Q: How does a binder grip a site made mostly of beta strands and rich in glycine, with few large side chains to hold?

A: Such a surface offers close nonpolar contact and backbone groups for hydrogen bonding. Here it belongs to a HutD family protein from Gammaproteobacteria, and the binder is a nanobody. All structures and binding changes are computer predictions, not laboratory measurements.

Q: Take these sequences, each numbered sequentially rather than by an antibody scheme.

Target: FNLMWKRELLQAELLHRPLVGSMFFFCEPGVAWALHLLAGQAQFGADSGLPALQAGDTAWLAAGERQRHALSGGGELLAIRVCAAGA

Starting nanobody: QVQLVESGGGLVQAGGSLRLSCAASGSPHRKSEIGWYRQAPGKQRDFLAVIMHAESNSYADSVKGRFTISRDNAKNTAYLQMNSLKVEDTAVYYCAAVYRDPQVYLYWGQGTQVTVSS

Predicted starting complex, target first:
Amino acid sequence: FNLMWKRELLQAELLHRPLVGSMFFFCEPGVAWALHLLAGQAQFGADSGLPALQAGDTAWLAAGERQRHALSGGGELLAIRVCAAGA
Amino acid sequence: QVQLVESGGGLVQAGGSLRLSCAASGSPHRKSEIGWYRQAPGKQRDFLAVIMHAESNSYADSVKGRFTISRDNAKNTAYLQMNSLKVEDTAVYYCAAVYRDPQVYLYWGQGTQVTVSS
Repeated sequence: FNLMWKRELLQAELLHRPLVGSMFFFCEPGVAWALHLLAGQAQFGADSGLPALQAGDTAWLAAGERQRHALSGGGELLAIRVCAAGA
Repeated sequence: QVQLVESGGGLVQAGGSLRLSCAASGSPHRKSEIGWYRQAPGKQRDFLAVIMHAESNSYADSVKGRFTISRDNAKNTAYLQMNSLKVEDTAVYYCAAVYRDPQVYLYWGQGTQVTVSS
């Protein structure tokens, strides 16, 4: 897995965490998440409208308004918080 | 403060079975989501199984059909039943628990060694 970005446009924070049950990701204008499941299985809450993640899958979470996404399951997760530069 | 203590590891022949236990103190397991992981020397930590609220379970493909996660709320203990053990199952096994009260806390046990011999 490789993470590359243009620093003049975006700031990114990488989090590597075990997924044990549920996690929540908050999106808003200027804040997005890339979620990569290294291992295991996970599902989003019904309000997210996203398919389940299998190992090796990546989801992009972004919203024009403030929105919460619930991800539930088990495994190993890479979560990348992406913000507009200058934030 | 929550503490998790794994037990039930040991030496077993291939094809055998073990049941691991994860006892909690400081907060009840019924209020947590619980996972089992393992790590062999020189390898990355492997996900094995998770038990969530409403008794929803999920398993890694490598252990489906052989391993079963469960909990006994009266004993404040989670379990991993391991059947049809293989030499590649040799590792230190860890339980993890996530609590929300109201912040999210992740706790790990100290680990218990499982050694599978041929």

Each mutant changes the nanobody and is compared with the parent, the best design so far. What does Ala96Leu do?

A: Predicted affinity decreases sharply. Ala96, at the base of CDR3, only grazes the target's Val20, and with leucine no reliable complex emerges. There may be too little room for it.

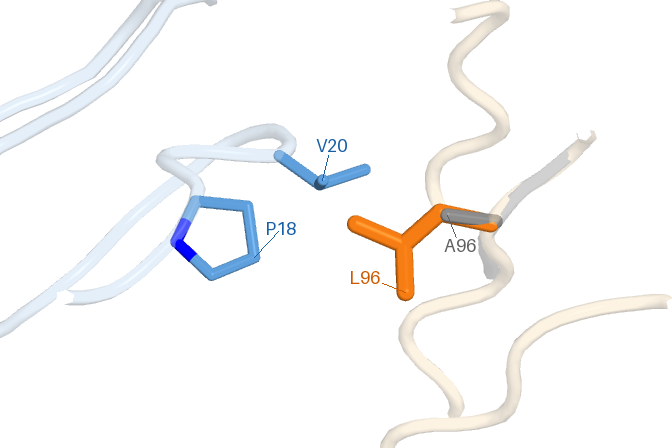
Ala96Leu overlaid on the parent's pose near Pro18 and Val20, with the old side chain gray, the new orange and target residues blue. Only one of the repeated predictions is pictured each time, with dashes for its possible hydrogen bonds; the text follows the consensus of the predictions, so the two can differ.

Q: And Arg100Ser, in CDR3?

A: It underperforms badly in silico. Arginine hydrogen-bonds to the backbone of the target's Ser22, which the much shorter serine probably cannot reach. The mutant's placement is uncertain.

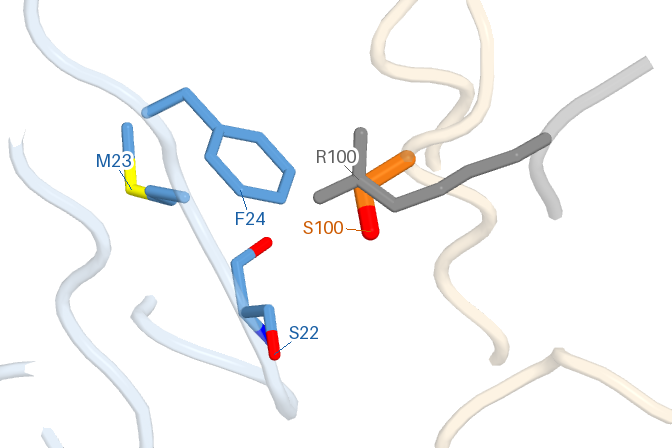
Arg100Ser overlaid on the parent's pose, with target Ser22, Met23 and Phe24.

Q: What about Tyr59Leu, in CDR2?

A: Predicted affinity decreases. Tyr59 merely brushes the target's Gln41, so its contacts do little to explain why the mutant lacks a dependable binding mode.

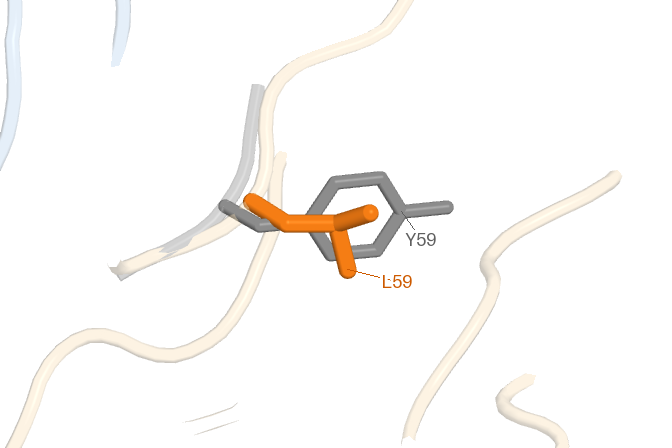
Tyr59Leu, with no target residue near enough to draw.

Q: How does Gly35Arg, in CDR1, fare?

A: It falls far below the parent in silico. Gly35 lies just within reach of the target's Val20. A long, charged side chain probably crowds that spot, and no convincing complex forms.

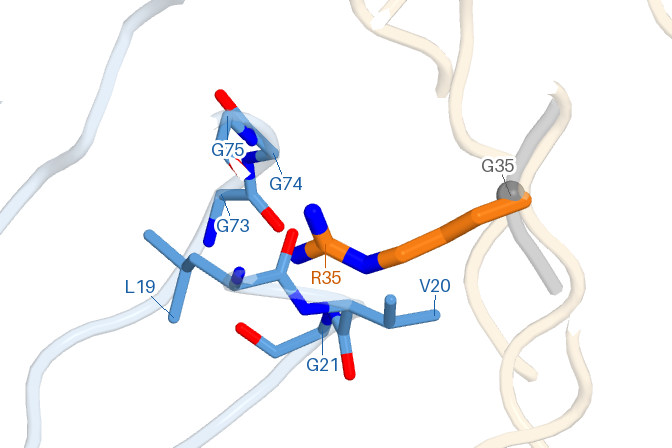
Gly35Arg overlaid on the parent's pose, with target Leu19 to Gly21 and Gly73 to Gly75.

Q: What follows from Val98Lys, in CDR3?

A: Predicted affinity increases, making this the parent. Valine only rests against the target's Val20. Lysine keeps that contact and hydrogen-bonds to the backbone of Val20 and Ser22, suggesting that this strand rewards a donor. The binder's Ala96 and Leu106 also settle against Val20, although its Tyr37 loses hold of the target's Pro18 and Gly75.

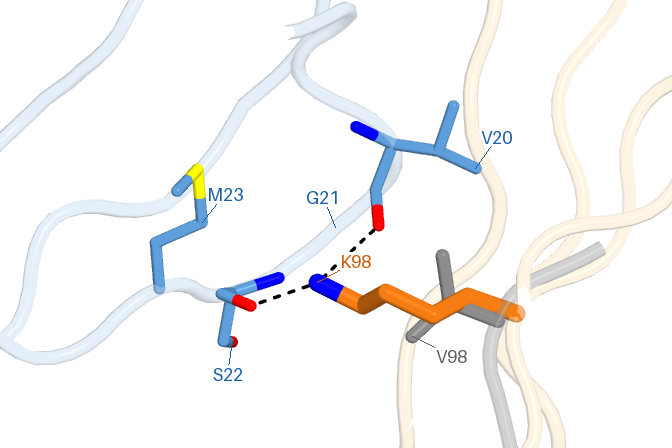
Val98Lys beside target Val20, Gly21, Ser22 and Met23.

Q: What does Gly35Trp do?

A: It brings a large decrease in predicted affinity, with no trustworthy pose. Tryptophan is uncharged yet fares like arginine, so bulk near the target's Val20 is the likely shared problem.

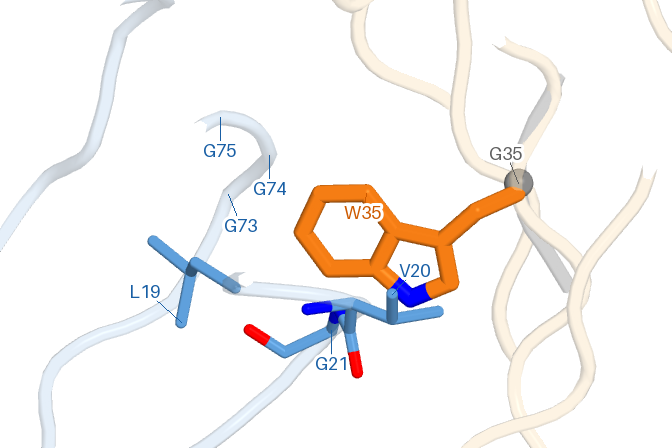
Gly35Trp overlaid on the parent's pose, with target Leu19 to Gly21 and Gly73 to Gly75.

Q: And Tyr59Trp?

A: The mutant underperforms greatly in silico. In this parent, Tyr59 hydrogen-bonds through its backbone to the target's Gln41. Tryptophan has the same backbone, yet its complex is unresolved. Perhaps tyrosine, unlike tryptophan or leucine, holds this segment in shape.

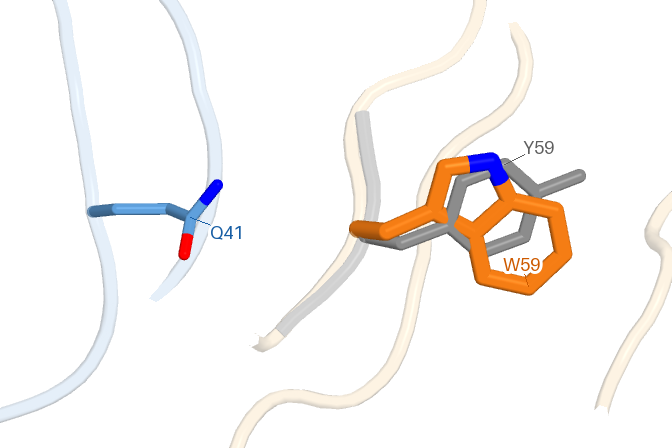
Tyr59Trp overlaid on the parent's pose, with target Gln41.

Q: What about Glu33Ile, in CDR1?

A: Predicted affinity decreases steeply. Glutamate lies against the target's Gly21 and Ser22 and hydrogen-bonds to that serine's backbone and side chain. Isoleucine probably suits this polar spot poorly, and no firm pose is found.

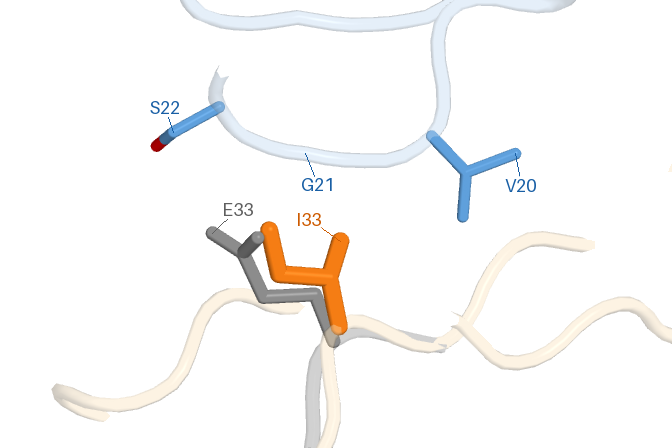
Glu33Ile overlaid on the parent's pose, with target Val20, Gly21 and Ser22.

Q: How does Met52His, in CDR2, compare?

A: In silico it underperforms by a wide margin, without a reliable placement. Flexible methionine lies across the target's Gly21 and Ser72, a shallow surface that a rigid, polar ring may follow less well.

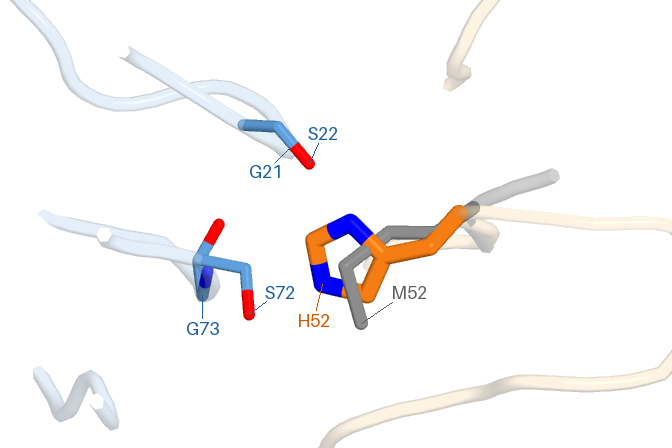
Met52His overlaid on the parent's pose, with target Gly21, Ser22, Ser72 and Gly73.

Q: And Val50Thr, also in CDR2?

A: Predicted affinity decreases greatly, and the binding mode becomes uncertain. Valine presses against the target's Gly73. Threonine has nearly the same shape, so the likely cost is a hydroxyl where a nonpolar group fits.

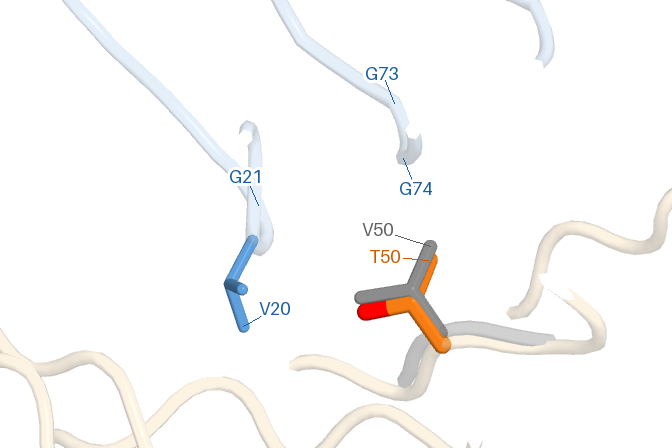
Val50Thr overlaid on the parent's pose, with target Val20, Gly21, Gly73 and Gly74.

Q: What does Lys98Asn do?

A: It outperforms the parent in silico and replaces it. Asparagine keeps the contact and backbone hydrogen bond with the target's Val20, but both it and the binder's Glu33 lose their bonds to Ser22. Meanwhile the binder's Tyr37 regains the target's Pro18 and Gly75 and meets Glu76. With such mixed changes, the contacts explain the gain only partly.

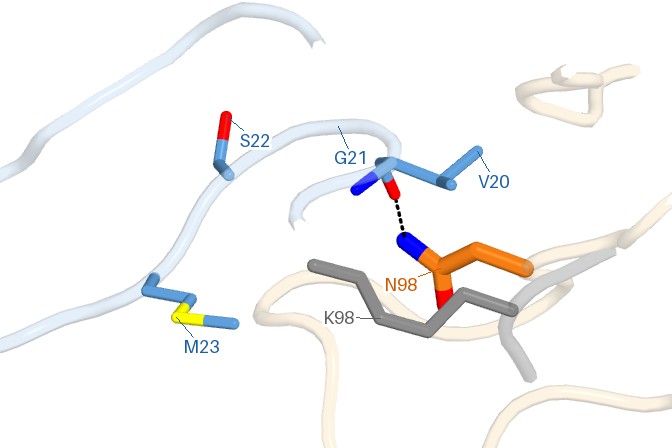
Lys98Asn beside target Val20, Gly21, Ser22 and Met23.

Q: What about Glu33Leu?

A: A large decrease in predicted affinity follows, with no credible complex. In this parent Glu33 only touches the target's Val20 and Gly21, so lost hydrogen bonds cannot be the whole explanation. Taken with isoleucine, this suggests that the position dislikes branched hydrocarbon side chains.

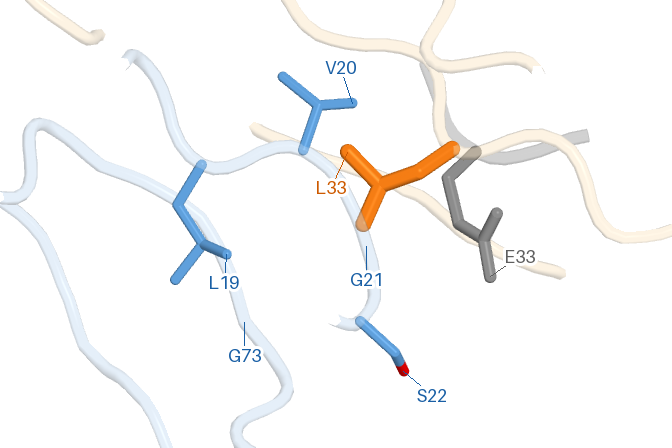
Glu33Leu overlaid on the parent's pose, with target Leu19 to Ser22 and Gly73.

Q: And Leu106Gln, in CDR3?

A: It underperforms in silico. Leucine covers the target's Pro18 and Val20. Glutamine still touches Val20 but trades the Pro18 packing for a bond to its backbone. The binder's Glu33 recovers its bonds to Ser22, while its Tyr37 leaves Pro18 and its Val50 leaves Val20. Nonpolar cover here seems worth more than the added hydrogen bonds.

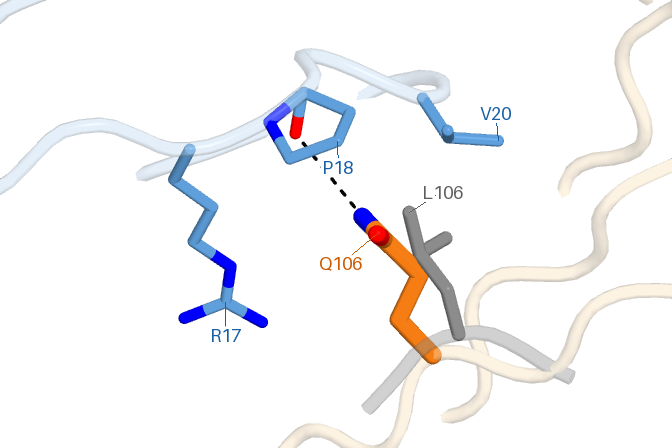
Leu106Gln beside target Arg17, Pro18 and Val20.

Q: How does Val50His fare?

A: Predicted affinity decreases markedly, and the complex is left undefined. Valine now nestles against the target's Val20 and Gly74, where histidine is probably both too large and too polar.

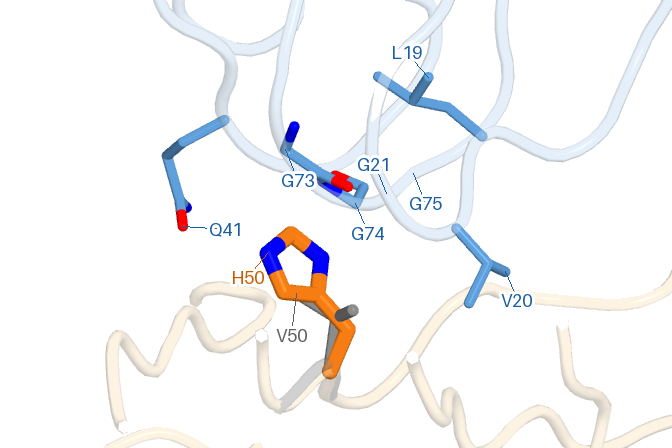
Val50His overlaid on the parent's pose, with target Leu19 to Gly21, Gln41 and Gly73 to Gly75.

Q: And Val50Ser?

A: This mutant underperforms severely in silico, again without a secure pose. Serine is small, so crowding cannot be the common cause. Like threonine and histidine, it brings polarity to what appears to be a nonpolar contact with the target's Val20 and Gly74.

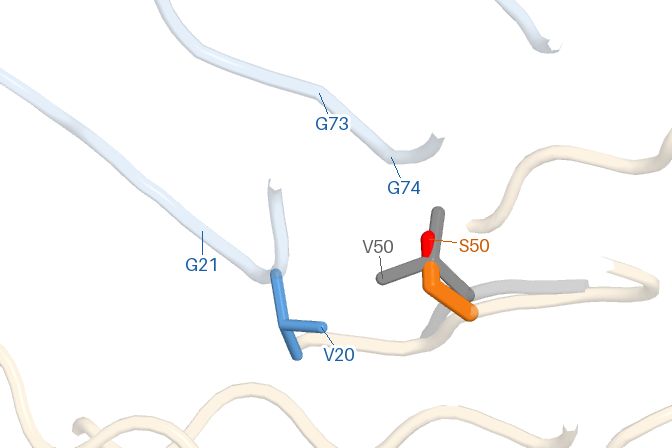
Val50Ser overlaid on the parent's pose, with target Val20, Gly21, Gly73 and Gly74.

Q: What does Val104Tyr, in CDR3, do?

A: Predicted affinity increases, and the change carries forward. Valine has no lasting contact with the target. Tyrosine reaches the target's Arg17 and Met23 and hydrogen-bonds to the backbone of Pro18 and Val20, so its size and hydroxyl probably both help. The binder's Glu33 bonds to Ser22 again, though its Pro102 withdraws from the target's Met23 and Phe24.

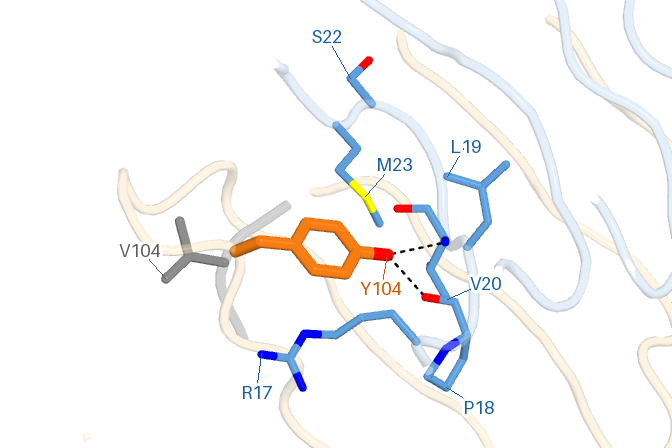
Val104Tyr beside target Arg17 to Val20, Ser22 and Met23.

Q: What about Asn98Lys on this parent?

A: Predicted affinity decreases, so asparagine stays. Here it hydrogen-bonds to the backbone of the target's Val20 and Ser22, whereas lysine only leans on Val20. The binder's Glu33 also loses its bond to the Ser22 side chain. The compact amide appears to fit this strand better.

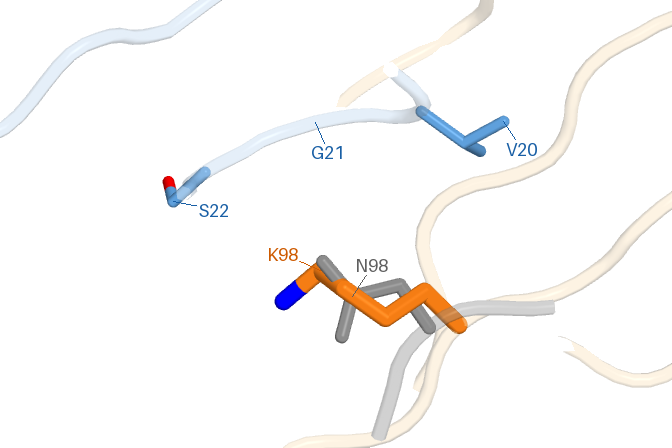
Asn98Lys beside target Val20, Gly21 and Ser22.

Q: Which design is best overall?

A: The one carrying Val98Asn+Val104Tyr. It far outperforms the starting nanobody in silico, and its interface is predicted with confidence.

Final nanobody: QVQLVESGGGLVQAGGSLRLSCAASGSPHRKSEIGWYRQAPGKQRDFLAVIMHAESNSYADSVKGRFTISRDNAKNTAYLQMNSLKVEDTAVYYCAANYRDPQYYLYWGQGTQVTVSS

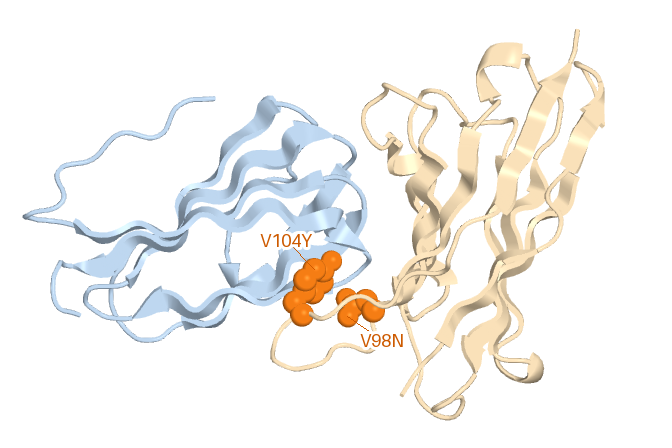
The final complex, with the target pale blue, the binder pale orange and the changed side chains as orange spheres.

Q: What does this target want from a binder?

A: The predictions favor polar groups that meet the target's backbone from Pro18 to Ser22, supplied by the binder's Glu33, Asn98 and Tyr104. They favor nonpolar side chains alongside: the binder's Leu106 over Pro18 and Val20, and its Val50 and Met52 against the glycine-rich surface.

The binder's Tyr37, Phe47 and Trp108 add aromatic contact, its Ser58 bonds to the target's Gln41, and its Arg45 forms a salt bridge with Glu76, though none of these is varied. Binder Arg100 and Tyr59 seem worth keeping too.

In the binder, the predictions disfavor bulk at positions 35 and 96, branched hydrocarbons at 33, and polar replacements at 50, 52 and 106.